Designing a minibinder against interleukin-33

The target is rodent interleukin-33: DKMTHFKNSLSKELFMVTKSCASLSTYNNQHVRFIWEDGNYVTNVEDQPKDQEKDKVLLRYYESPYPSSESGDGVDGKMLMVNLSPTKDRDILLHANNKAQSVELQKCKTPLPDQAFFVLHKESSDFVSFECKSNRGMYIGVKDNQLALVEGKNQTSDNIMFKLSLM

The starting binder is: NKELEYKYSQIRAIYFLQSISAGNIEEAFEKYKNGDKDALQDLKDSVENLEDIVGKGDKLLKEFKKLIEEALQ

In silico complex, binder last:
Amino acid sequence: DKMTHFKNSLSKELFMVTKSCASLSTYNNQHVRFIWEDGNYVTNVEDQPKDQEKDKVLLRYYESPYPSSESGDGVDGKMLMVNLSPTKDRDILLHANNKAQSVELQKCKTPLPDQAFFVLHKESSDFVSFECKSNRGMYIGVKDNQLALVEGKNQTSDNIMFKLSLM
Amino acid sequence: NKELEYKYSQIRAIYFLQSISAGNIEEAFEKYKNGDKDALQDLKDSVENLEDIVGKGDKLLKEFKKLIEEALQ
């Protein structure tokens, strides 16, 4: 796995600690797909897959040390972070575009930027959320049947809730 | 001791995955109780996945203990 030993701009050494494949669905049971369209991957959120087989995503899990002294908030523990990729194109990663409040599937750069990392939170026994590493407070959610970045407000809390079905 | 810290990180990630897998089993079993014809296969798949994750966790714990014992010397 070529992602095992790389470094990012926030640490001198960051290693992938594990990986998994999963199907990803929304709070209201819509299915998330990464679809190749006209030379580019796009995200799509749809009610039912046509062929009954759920698309899978690849999650690579990383643990980040505490932030540097400039970011030292004093919170105990380390963050569990993920990259998300299509299983068919493992060099394509979901990236946050915080200016556009979108997420975009792009070929990875070396070293991986913070925009490719999402802090994985377990919100309940059924749901997780994905918070932007590059802009804490912003989460992956759904807008116009695509994945997007949204604020983690109470009114939109269901919108950032996802179910991982591990395989 | 960087090796010890890395192993600890792997263990934490595996525990997170175990908690997610347990949720997958609960969901599949509830569907089975409600008569969903595909749920038994989903349950089997989910249980097999948890077995795999538990096995990885057991291996990681054994390695962690060995590193701890070496550090105690």

Every structure here is modeled, and every verdict on binding is a prediction drawn from the modeled interface rather than a measurement.

Problem: What does N49V do in the binder's second helix?

Solution: Predicted affinity increases. Both side chains lie against target L166 and M167, but valine probably suits these greasy neighbors better than a polar amide does. N49V joins the parent sequence, the best design so far.

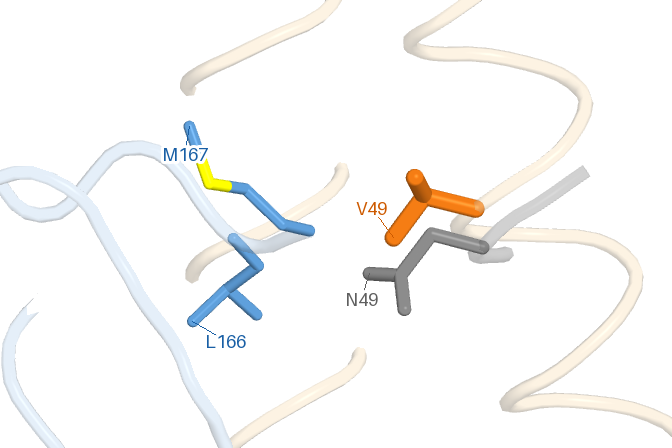
N49V beside target L166 and M167, with the old side chain gray, the new one orange and target residues blue. In every panel, a dashed line is a polar contact in that particular model; the discussion ignores those that don't recur across predictions.

Problem: How does a mutant with F16R, I20V and I53L compare?

Solution: It ranks far lower and is dropped. In the first helix, R16 keeps target L80 and hydrogen-bonds to the K78 backbone, but gives up the ring's contacts with L120 and K122. The shorter V20 loses target L164, while position 53 still only grazes L166. Thinner nonpolar packing is a plausible cause, though no edit is isolated.

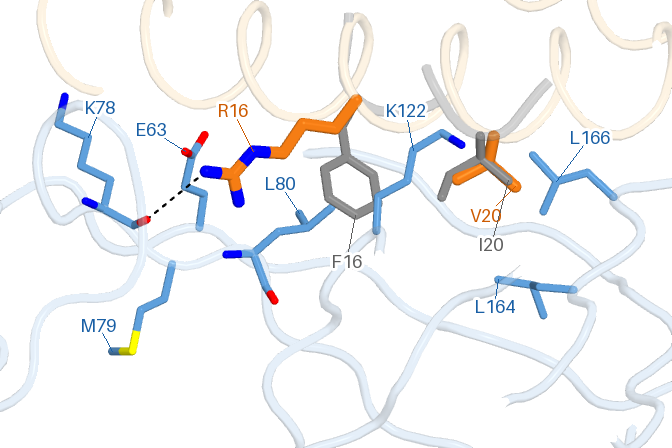
F16R and I20V near target K78, L80, K122 and L164.

Problem: What about L17S, E27R and I53F?

Solution: The predicted loss is large, so the parent sequence stays. Binder S17 hardly reaches target Y61 and L166, which leucine covers. R27 trades a salt bridge with target K163 for one with D126 and adds hydrogen bonds, while F53 settles against L166. The new contacts apparently cannot repay what is lost.

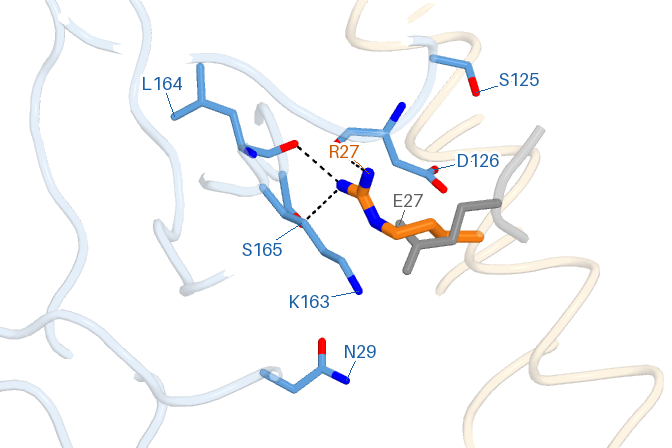
E27R near target D126, K163, L164 and S165.

Problem: Does K31R, in the first helix, matter?

Solution: The rank is essentially unchanged, and K31 stays. Both residues are positive, and neither has lasting contact with the target.

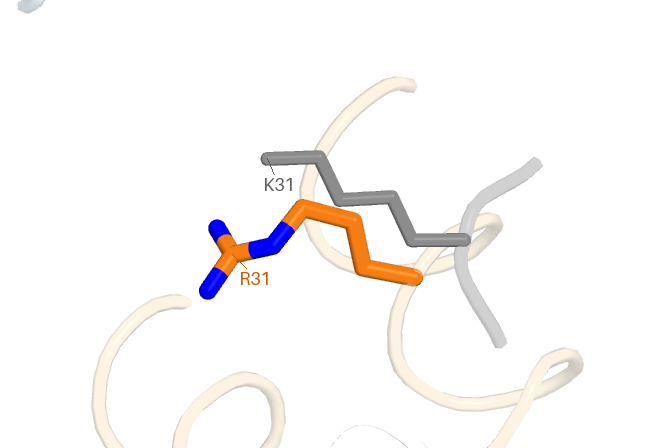
K31R, with no target residue close enough to draw.

Problem: What follows from K2R, F16V and E26Q?

Solution: Predicted affinity holds about level, and none is kept. Binder V16 retains only target L80, but R2 gains a salt bridge with target E13, and Q26 removes a negative charge near target D126. Better electrostatics may offset poorer packing.

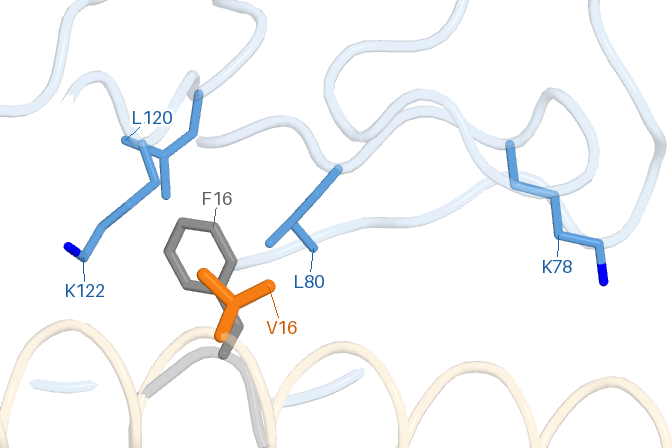
F16V near target L80, L120 and K122.

Problem: And F16I alone?

Solution: This edit is expected to hurt, so F16 remains. Isoleucine touches target L80 but misses L120 and K122. Being hydrophobic seems insufficient here: the ring's reach probably matters, which fits the idea that the accompanying edits compensate for V16.

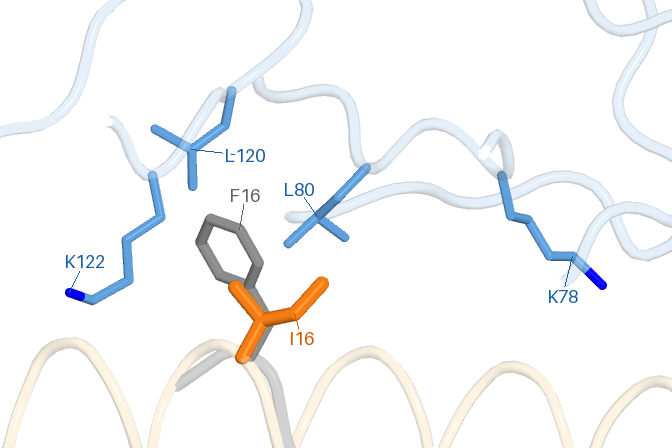
F16I near target L80, L120 and K122.

Problem: How does N24S fare in the first helix?

Solution: Predicted affinity decreases sharply, and N24 is retained. Its amide hydrogen-bonds to the backbone of target L164 and L166 and rests against S165. The shorter serine only brushes these residues, and the binder shifts position, suggesting that N24 anchors it to this strand.

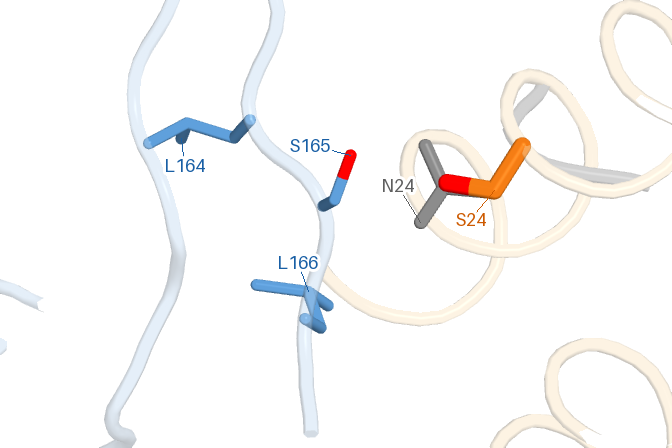
N24S beside target L164, S165 and L166.

Problem: Where do R12Q, F16N and I53Y leave the design?

Solution: They rank far lower together and are discarded. Binder Q12 loses arginine's contact with target K78, and the small, polar N16 keeps only L80. Y53 gains packing against target L166. The result fits a need for bulk at position 16, without proving it.

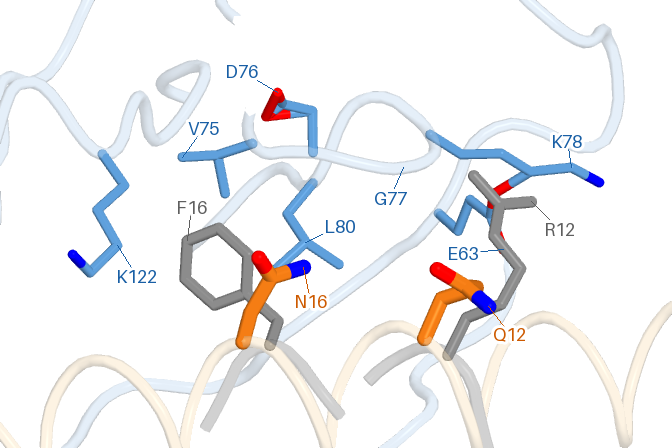
F16N and R12Q near target E63, K78, L80 and K122.

Problem: What is the effect of A13V, in the first helix?

Solution: There is no clear predicted change, so A13 stays for now. Valine adds target V17 and Y61 to alanine's contact with L80, while binder Y6 slips off target V17. The changes may cancel.

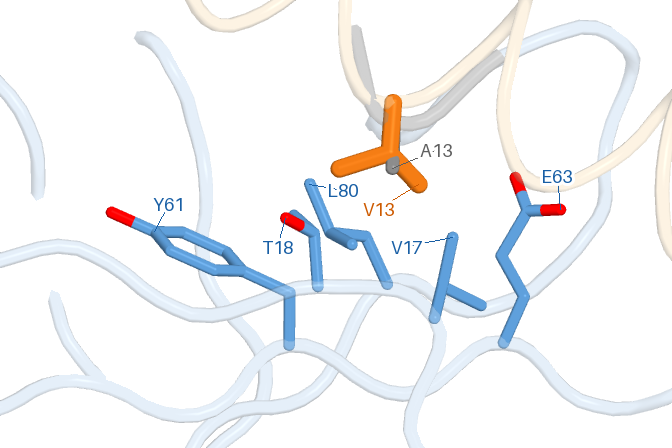
A13V near target V17, Y61 and L80.

Problem: How do Q10H, Y15W and V49A perform?

Solution: The mutant ranks lower and is set aside. Binder H10 adds a hydrogen bond to the target V17 backbone, and position 15 stays out of steady contact. A49 loses target L166, and binder Y6 loses its hold on M16 and V17. Either loss could contribute.

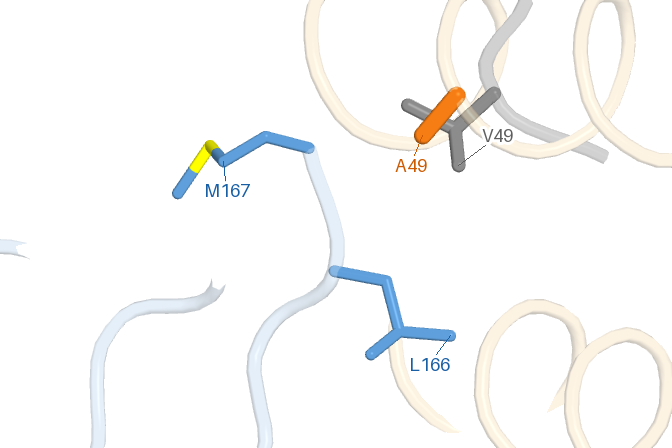
V49A beside target L166 and M167.

Problem: What does K2A do at the start of the first helix?

Solution: It is expected neither to help nor to hurt, and is not adopted. Alanine meets target F6 where lysine has no steady partner, but so small a patch probably adds little.

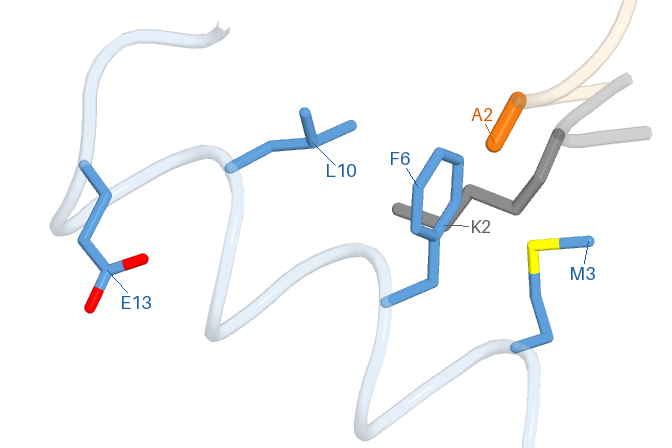
K2A near target M3, F6, L10 and E13.

Problem: What happens with V49T?

Solution: The mutant ranks about level, and V49 stays. Threonine has valine's branched shape and likewise sits against target L166 and M167. Shape may therefore explain the earlier gain over asparagine better than greasiness alone.

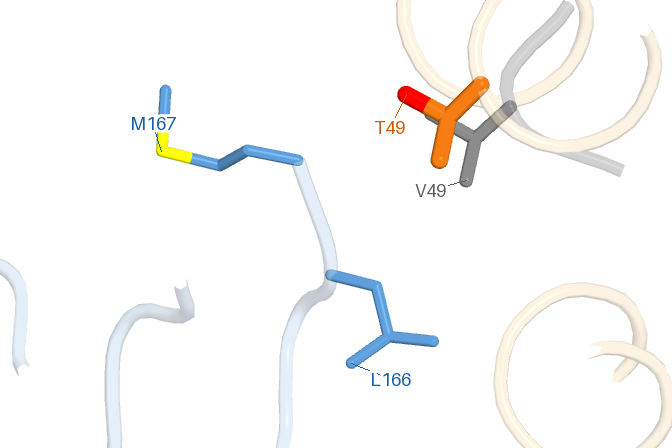
V49T beside target L166 and M167.

Problem: How does A13Y compare?

Solution: It brings a large predicted loss and is rejected. Tyrosine contacts target V17, Y61 and L80 and hydrogen-bonds to the Y62 backbone, while binder Y6 loses its bond to M16. These contacts do not readily explain the drop; perhaps the ring crowds a site that accommodates valine.

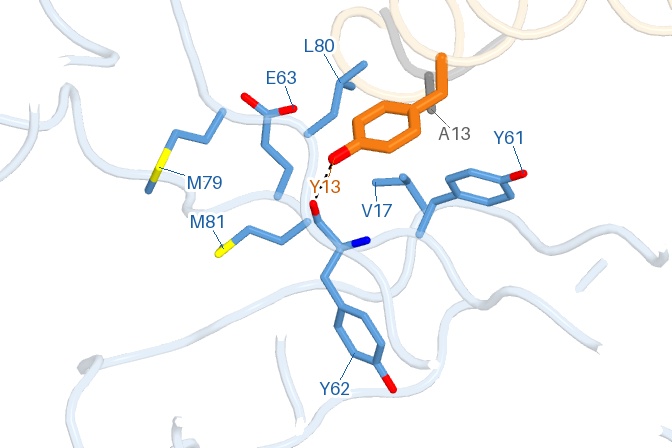
A13Y near target V17, Y61, Y62 and L80.

Problem: What comes of Y6F, Y8M and A13V?

Solution: Predicted affinity increases, and all three enter the parent sequence. Binder V13 now lies against target V17, Y61 and E63. Binder F6 keeps target V17 but gives up F15 and the hydrogen bond to M16, while position 8 has no steady contact. Since A13V alone is neutral, the gain seems to need at least one of the other edits, and the contacts do not say which.

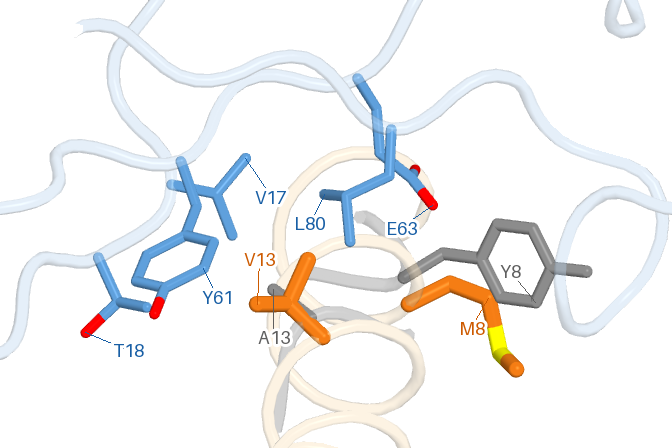
A13V and Y8M, with target V17, Y61, E63 and L80.

Problem: How does this parent sequence respond to F6V, R12Q and L17S?

Solution: The mutant ranks far lower, and none is carried forward. Binder V6 no longer reaches target V17. Q12, being neutral, cannot keep the salt bridge to target E63 and also loses D76 and K78. S17 gives up packing on target Y61 and L166. Any of these could be costly.

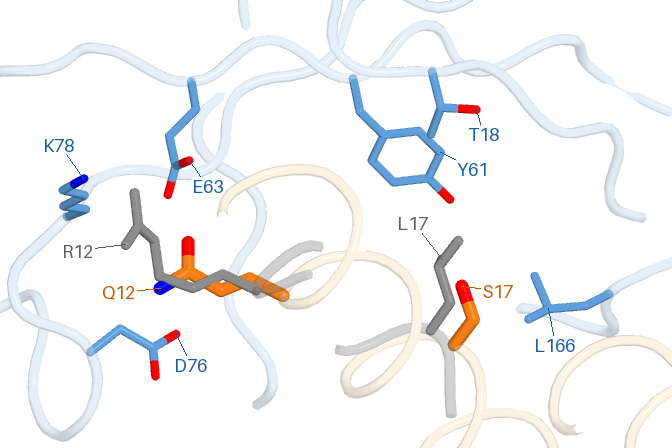
R12Q and L17S near target Y61, E63, K78 and L166.

Problem: What about G23I, in the first helix?

Solution: Predicted affinity barely moves, so G23 stays. Isoleucine leans on target S125, which glycine only grazes, but a small polar loop residue probably offers little hydrophobic reward.

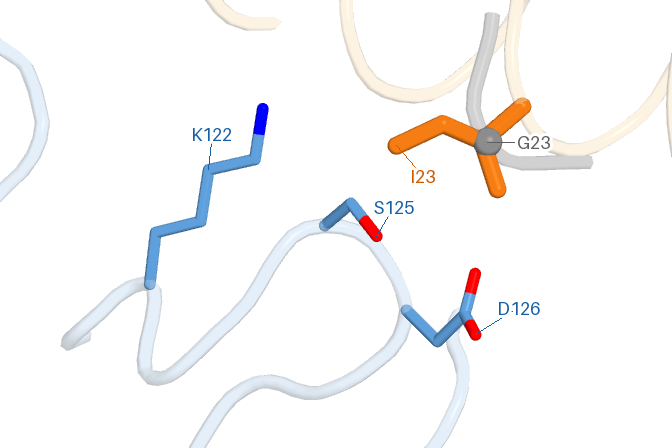
G23I near target K122, S125 and D126.

Problem: Does S21G, in the same helix, make a difference?

Solution: The ranking is much the same, and S21 stays. Either residue only skims target L166, so there appears to be little to lose.

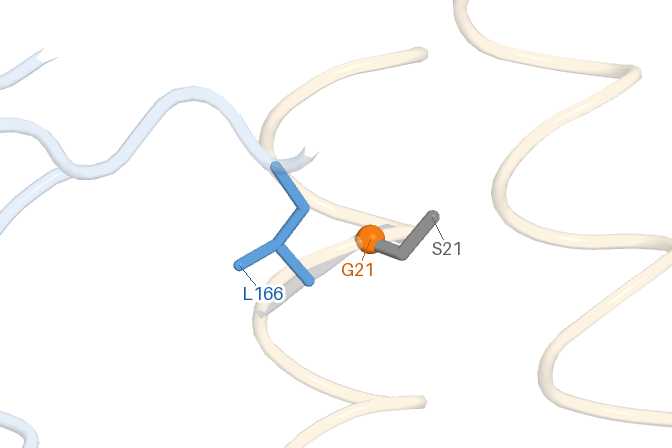
S21G near target L166.

The best design carries Y6F, Y8M, A13V and N49V. It ranks far higher than the start, with a confidently predicted interface: NKELEFKMSQIRVIYFLQSISAGNIEEAFEKYKNGDKDALQDLKDSVEVLEDIVGKGDKLLKEFKKLIEEALQ

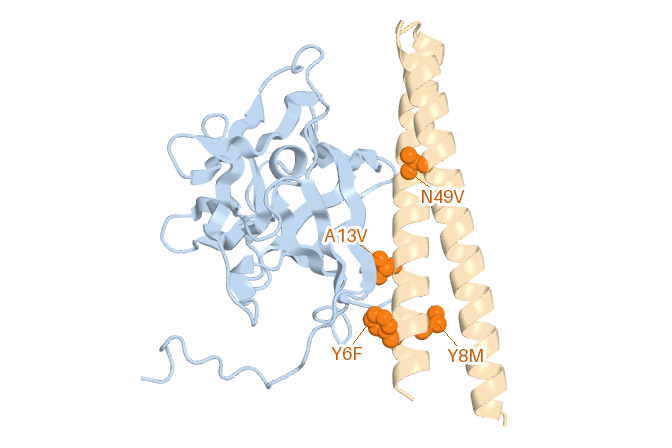
The final complex, with the target pale blue, the binder pale orange and side chains that differ from the start as orange spheres.

What does this target want? The predictions favor a helix laying nonpolar side chains across its strands: an aromatic F16 spanning target L80, L120 and K122, L17 on Y61 and L166, and I20 on K122, L164 and L166. From the second helix, a compact branched residue at position 49, valine or threonine, covers target L166 and M167. Near target V17, they favor binder V13 in combination with F6 and M8.

Among the polar contacts, N24 has the clearest support, with its amide bound to the target backbone at L164 and L166. The salt bridges from binder R12 to target E63 and from E27 to K163 look worth keeping, although those positions, like 17 and 20, change only alongside others.

The predictions argue against shortening N24, giving up the ring at position 16, or placing tyrosine at position 13. Extra contacts at the margins, as at positions 2 and 23, bring no clear predicted gain.